Interviewer: What is the target?

Designer: It is a hydrogenase expression/formation protein from Methylocaldum, or possibly one domain of it. The binder is a helical miniprotein of 68 residues.

Interviewer: These are the sequences we start from.

Target: MSLSNIFDRLVRNPSVTAVDREGLAEFAARHPQCLVGFFTDPKAHPENTDLAVVLPELLRAFPSLRAAVLKPEAVVATARDYGVAVFPALVFLDEGQVSKIMARIQAWADYHSQIQQWLEPKA

Starting binder: MSPELRALLAEIEGYVARGEITDEQKADVARKLRALMEKYGDGVFAFERIRIARKVSNELADRLADET

Structure prediction before any mutation:
Amino acid sequence: MSLSNIFDRLVRNPSVTAVDREGLAEFAARHPQCLVGFFTDPKAHPENTDLAVVLPELLRAFPSLRAAVLKPEAVVATARDYGVAVFPALVFLDEGQVSKIMARIQAWADYHSQIQQWLEPKA
Amino acid sequence: MSPELRALLAEIEGYVARGEITDEQKADVARKLRALMEKYGDGVFAFERIRIARKVSNELADRLADET
Repeated sequence: MSLSNIFDRLVRNPSVTAVDREGLAEFAARHPQCLVGFFTDPKAHPENTDLAVVLPELLRAFPSLRAAVLKPEAVVATARDYGVAVFPALVFLDEGQVSKIMARIQAWADYHSQIQQWLEPKA
Repeated sequence: MSPELRALLAEIEGYVARGEITDEQKADVARKLRALMEKYGDGVFAFERIRIARKVSNELADRLADET
């Protein structure tokens, strides 16, 4: 699967918004608690395909949650702003600030538990 | 995670620890993952079978992802 195919697959999901660097800042202002997906070429890092498969399932499991996905041309520069060094990565934003980074592909149970805990009130 | 999937993951981790997996072992993993897909067949399992396949073969994992 190519990076273009990954991106096309992800944007078919109504809970996913494609963004560049400026668009991400706007998205985070509208969604105080949101996810951000950082994907690179799966030919270099095959696990990029795997995050593209799991993200729609996570959004289905948490239907009020919204995600932004960086447009391919904006990924590397924007990653620097958000402290993302390893791809693929799923970033948790609170009020536009990084709360957690889950880099490289993780097991379903790890994604689910981290999101569930993150969405719980308080602490 | 189902007991069958957990057992298969443990088997694969054994192959990874030895540093090499044979073509016969890859074929056996592929067969087991396809049988489990028929049995459990949901989006979570579709992801987990790809993640597990990637530990033994990028080619198999990519093929499974394309089928998903």

Where on the target does the binder sit?

Designer: It lies against a helical stretch carrying Pro46, Glu47, Asp50, Val53 and Val54, and against the neighbouring Ile105, Ala107 and Trp108. The site thus has an acidic part beside a hydrophobic one, and the binder meets it mainly with its third helix. The structures are all predictions, and every effect on binding comes from a calculation on the interface, not from a measurement.

Interviewer: Each variant is compared with the baseline, the best design up to that point, and mutations always refer to the binder. What does Arg18Lys do?

Designer: The predicted effect is neutral, so arginine stays. This position in the first helix makes no lasting contact with the target as either residue. The swap also preserves the positive charge, so there is little for the interface to respond to.

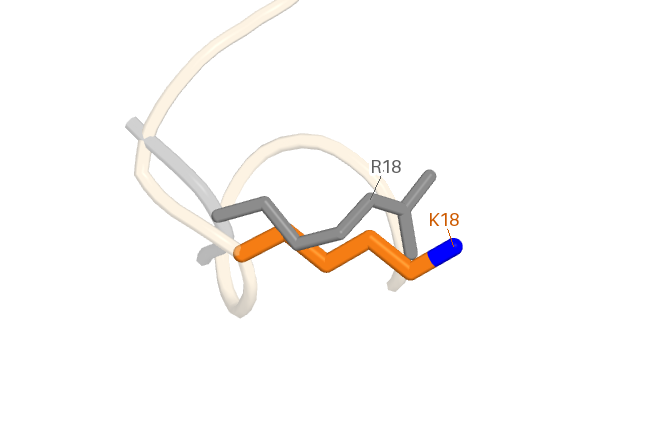
Arg18Lys, with no target residue near enough to draw; in the close-ups the old side chain is gray, the new one orange and target residues blue. These views use one predicted model apiece and draw its polar contacts as dashes; the discussion ignores those that don't recur across predictions.

Interviewer: And Ile12Leu, in the same helix?

Designer: It is strongly disfavored by the calculation. Ile12 has no steady contact with the target, yet with leucine the binder cannot be placed reliably, so the contacts don't explain the result. The two residues are the same size but branch at different points, and the binder's own packing may depend on that shape. Isoleucine is kept.

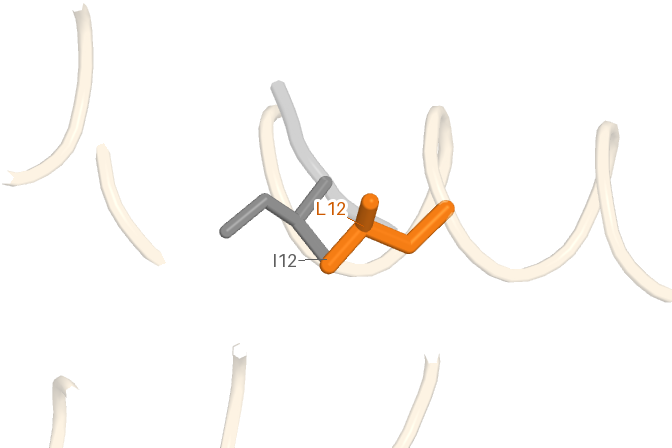
Ile12Leu, with no target residue close enough to appear.

Interviewer: How does Ile50Met fare?

Designer: The modelled interface deteriorates sharply, and the mutation is dropped. Ile50, in the third helix, rests against the target's Val53, whereas the methionine variant has no dependable binding position. Both side chains are hydrophobic, so I infer that the compact, branched isoleucine fits here better than a longer, more flexible chain.

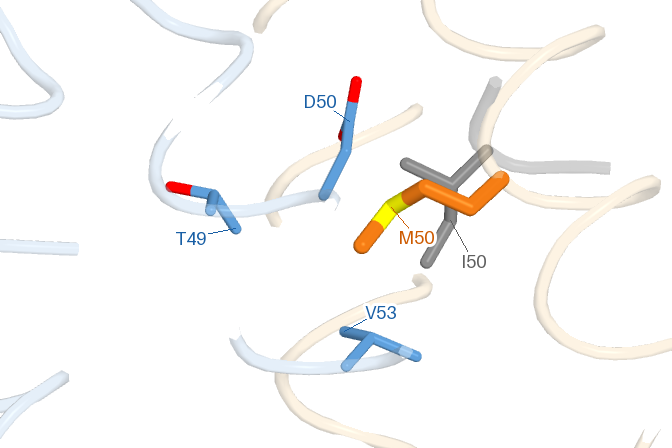
Ile50Met beside the target's Thr49, Asp50 and Val53.

Interviewer: What happens with Arg54Met?

Designer: The modelled interaction gets much weaker. The binder's Arg54, also in the third helix, lies against the target's Pro46, Glu47 and Asp50, and forms a salt bridge with Asp50. Methionine offers a long chain but no charge, and the predicted complex becomes uncertain. Losing the salt bridge is a likely cause, and arginine stays.

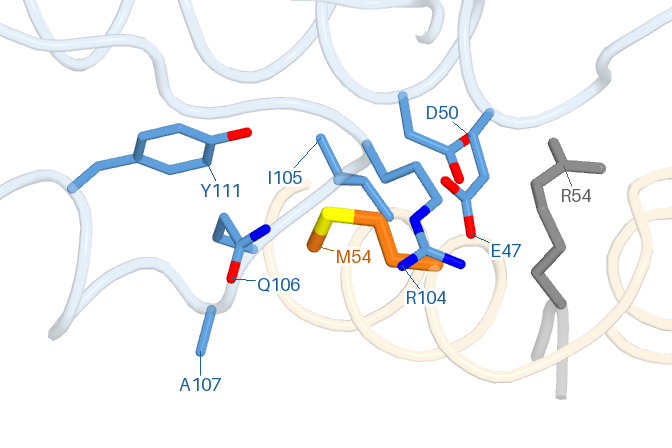
Arg54Met laid onto the earlier design's pose, with target residues including Glu47, Asp50 and Ile105.

Interviewer: What about Arg54Val?

Designer: Here too the predicted effect is strongly negative, and the variant is set aside. Valine has neither arginine's reach nor its ability to pair with the target's Asp50, and no trustworthy arrangement emerges. A small hydrocarbon group seems a poor partner for this acidic surface.

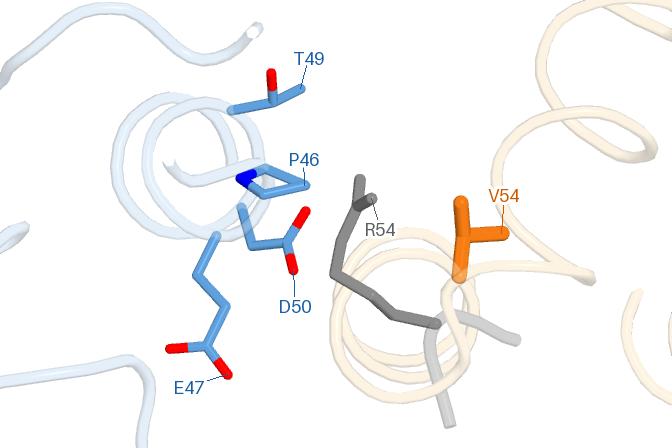
Arg54Val superimposed on the earlier design's pose, near the target's Pro46, Glu47, Thr49 and Asp50.

Interviewer: How does Arg51Met compare with the baseline?

Designer: The calculation disfavors it heavily, so Arg51 remains. This third-helix arginine leans on the target's Ala107, and with methionine the docking is no longer convincing. A nonpolar contact with alanine is something methionine could plausibly supply, so that contact alone doesn't account for the loss. Arginine's charge or polar tip may matter near this acidic site, even without a salt bridge.

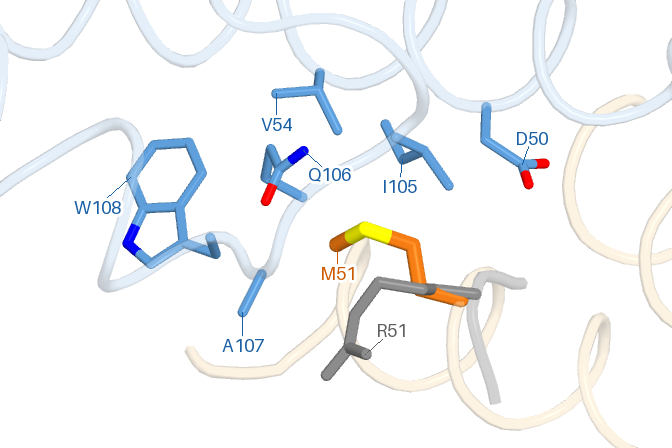
Arg51Met with target residues including Asp50, Ile105, Ala107 and Trp108.

Interviewer: What is the result for Phe47Asn?

Designer: The modelled interface deteriorates badly. The binder's Phe47 sits in the middle of the interface, touching the target's Asp50, Val54, Ile105 and Trp108. With the smaller, polar asparagine, the prediction cannot settle on a complex. The ring probably supplies a well-fitted nonpolar surface that an amide cannot replace, and phenylalanine is retained.

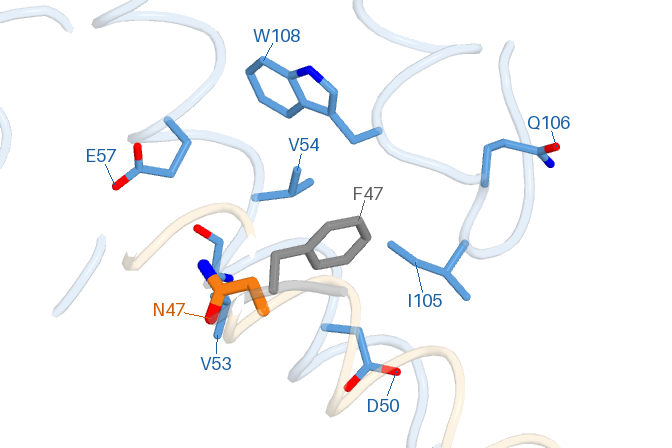
Phe47Asn laid onto the earlier design's pose, among target residues including Asp50, Val54, Ile105 and Trp108.

Interviewer: And Arg54Tyr?

Designer: It makes the modelled interaction far weaker and is not kept. Tyrosine is large and can donate a hydrogen bond, but it cannot reproduce arginine's salt bridge to the target's Asp50, and the binder's placement is again unreliable. Bulk and polarity apparently do not substitute for a positive charge on a flexible chain.

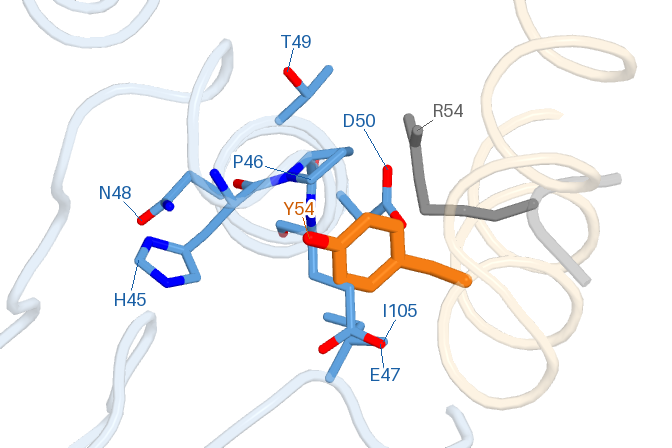
Arg54Tyr superimposed on the earlier design's pose, with target residues including Pro46, Glu47 and Asp50.

Interviewer: What does Arg63Glu do?

Designer: This mutation is favored by the calculation and joins the baseline. Position 63 is in the fourth helix, and neither arginine nor glutamate steadily touches the target, so direct contacts offer no explanation. Reversing the charge might suit the binder's own surface or its longer-range electrostatics, but that is conjecture.

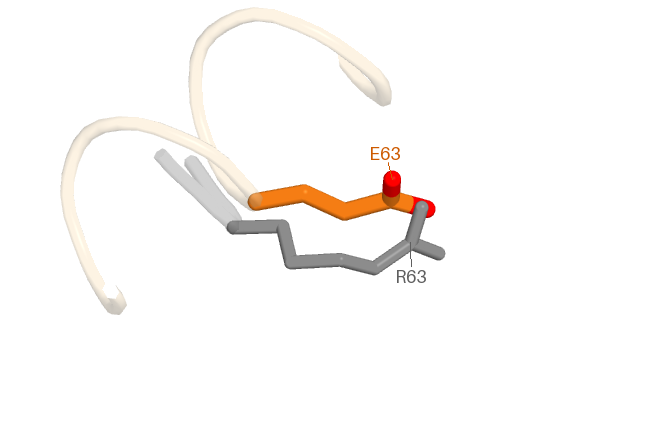
Arg63Glu, with no target residue within drawing distance.

Interviewer: On that baseline, what about Glu11Leu?

Designer: The modelled interface is essentially unchanged, and Glu11 stays. This first-helix position is out of steady contact with the target both before and after. Trading a charge for a hydrophobic group is a big chemical change, but here the leucine finds no partner on the target.

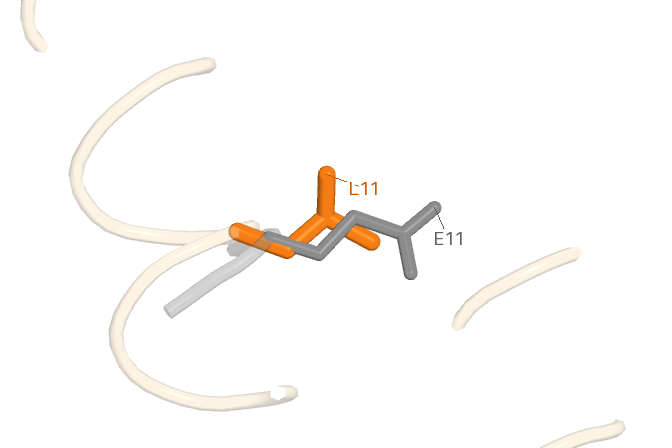
Glu11Leu, with no target residue near enough to show.

Interviewer: How does Arg54Glu turn out?

Designer: Its predicted effect is very negative, and arginine holds its place. In the current baseline, Arg54 lies against the target's Pro46 and Asp50 and still makes the salt bridge. Glutamate would bring a negative charge up to that aspartate, and the variant yields no credible complex. Repulsion may contribute, but the uncharged replacements also fare badly, so the loss of arginine's charge pairing is the simplest shared explanation.

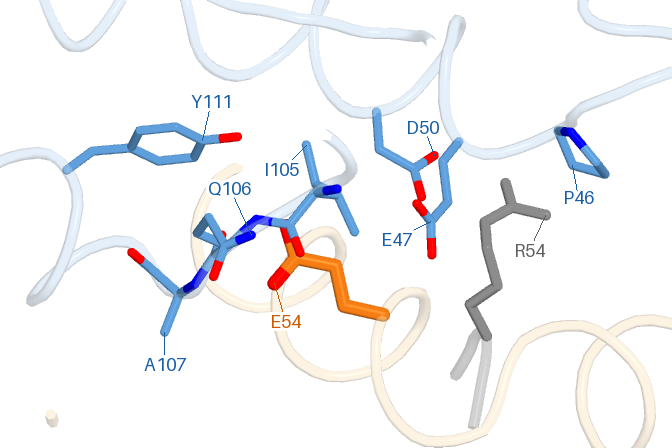
Arg54Glu laid onto the earlier design's pose, with target residues including Pro46, Glu47 and Asp50.

Interviewer: What about Val44Met?

Designer: The modelled interaction weakens greatly, so valine is kept. The binder's Val44, in the third helix, sits against the target's Trp108. Methionine often packs well with aromatic rings, but here it leaves the binder's position in doubt. The space beside this tryptophan may suit only a short side chain.

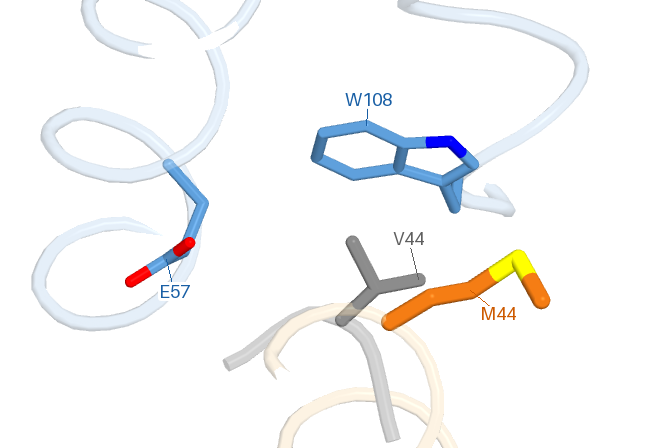
Val44Met next to the target's Glu57 and Trp108.

Interviewer: What happens with Arg49Ala?

Designer: The modelled interface improves, and Ala49 is carried forward with Glu63. Although it belongs to the third helix, position 49 has no steady target contact as either residue. A new contact appears elsewhere, a hydrogen bond from the binder's terminal Thr68 to the target's Arg9. Alanine may steady the helix or let the binder settle a little differently, though the link to that bond is uncertain.

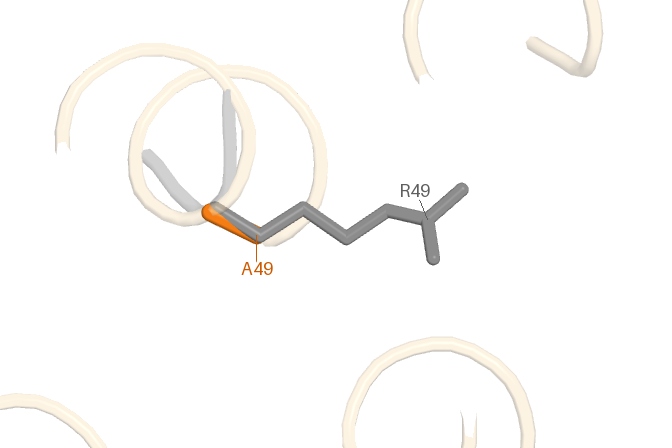
Arg49Ala, with no target residue close enough to draw.

Interviewer: And Leu5Glu?

Designer: The modelled interaction gets much stronger, and this variant becomes the baseline. Position 5, early in the first helix, makes no lasting contact with the target before or after, so the contacts leave the gain unexplained. Glutamate near the start of a helix can interact favorably with the helix dipole, which is one possibility. Like Arg63Glu and Arg49Ala, it also makes the binder's net charge more negative, though that need not be the cause.

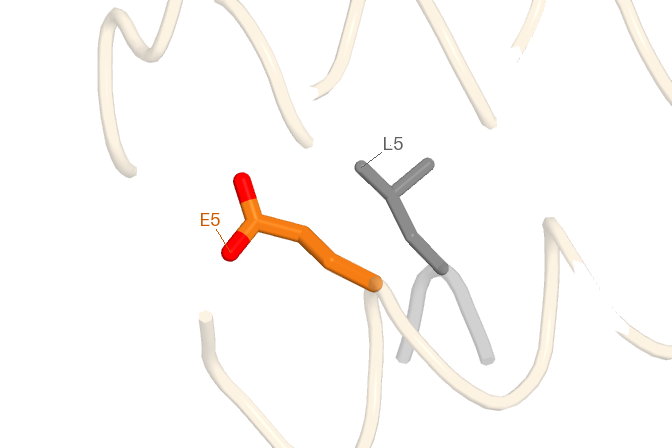
Leu5Glu, with the old binder laid onto the new pose and no target residue near enough to appear.

Interviewer: What does Thr68Val do?

Designer: The predicted effect is negligible, so threonine stays. At the binder's tail, Thr68 hydrogen-bonds to the target's Arg9. Valine has a similar shape without the hydroxyl; it bonds to Arg9 through its backbone and also touches the target's Val53. The hydroxyl therefore seems dispensable, and the added nonpolar contact brings no net gain.

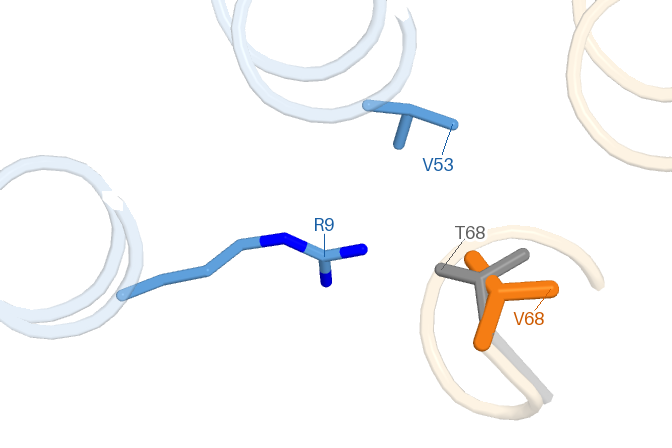
Thr68Val with the target's Arg9 and Val53.

Interviewer: How does Phe47Trp fare?

Designer: It is strongly disfavored by the calculation and is not adopted. In this baseline, the binder's Phe47 is surrounded by the target's Asp50, Val53, Val54, Ile105, Trp108 and Tyr111. Tryptophan is also aromatic, yet it gives no reliable complex, perhaps because its double ring is too large. Together with the asparagine result, this suggests a pocket closely matched to phenylalanine in size and character.

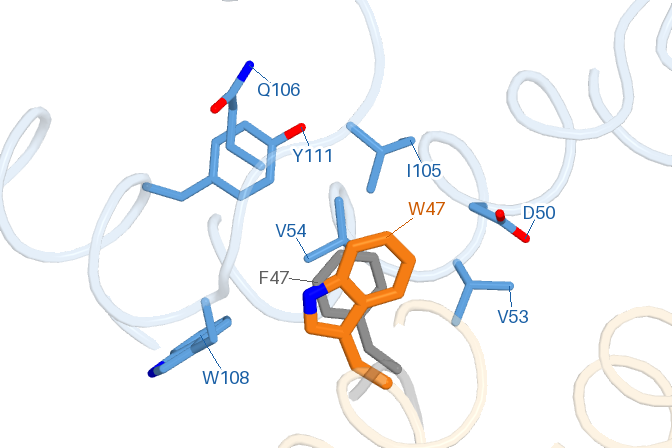
Phe47Trp among target residues including Val53, Val54, Ile105, Trp108 and Tyr111.

Interviewer: Which design comes out best overall?

Designer: The one carrying Leu5Glu + Arg49Ala + Arg63Glu. Its modelled interface is far better than that of the starting design, and it is predicted with confidence.

Final binder: MSPEERALLAEIEGYVARGEITDEQKADVARKLRALMEKYGDGVFAFEAIRIARKVSNELADELADET

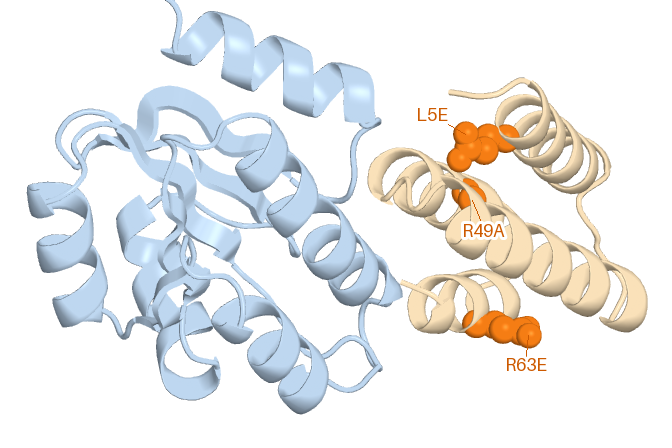
The whole final complex, with the target pale blue, the binder pale orange and the side chains that differ from the start shown as orange spheres.

Interviewer: So what does this target want from a binder?

Designer: The predictions favor a helix that places Phe47 in the hydrophobic pocket around the target's Val54, Ile105 and Trp108, with compact, branched side chains beside it: Val44 against the target's Trp108 and Ile50 against its Val53. They also favor arginine at binder position 54, pairing with the target's Asp50, and at position 51, against its Ile105 and Ala107.

Around that core, the binder's Glu48 touches the target's Trp108 and hydrogen-bonds to its backbone, while the binder's Asn58 rests on Pro46; no variant tests either. The binder's tail reaches the target's Arg9 with either threonine or valine.

The calculation argues against methionine at binder positions 44, 50 or 51, a small polar residue or a larger ring at 47, and neutral or acidic residues at 54. Even Ile12, away from the target, is best left alone. The predicted gains all come from outside the contact surface, with glutamate at 5 and 63 and alanine at 49, so the favored approach is to preserve the central contacts and tune the binder around them.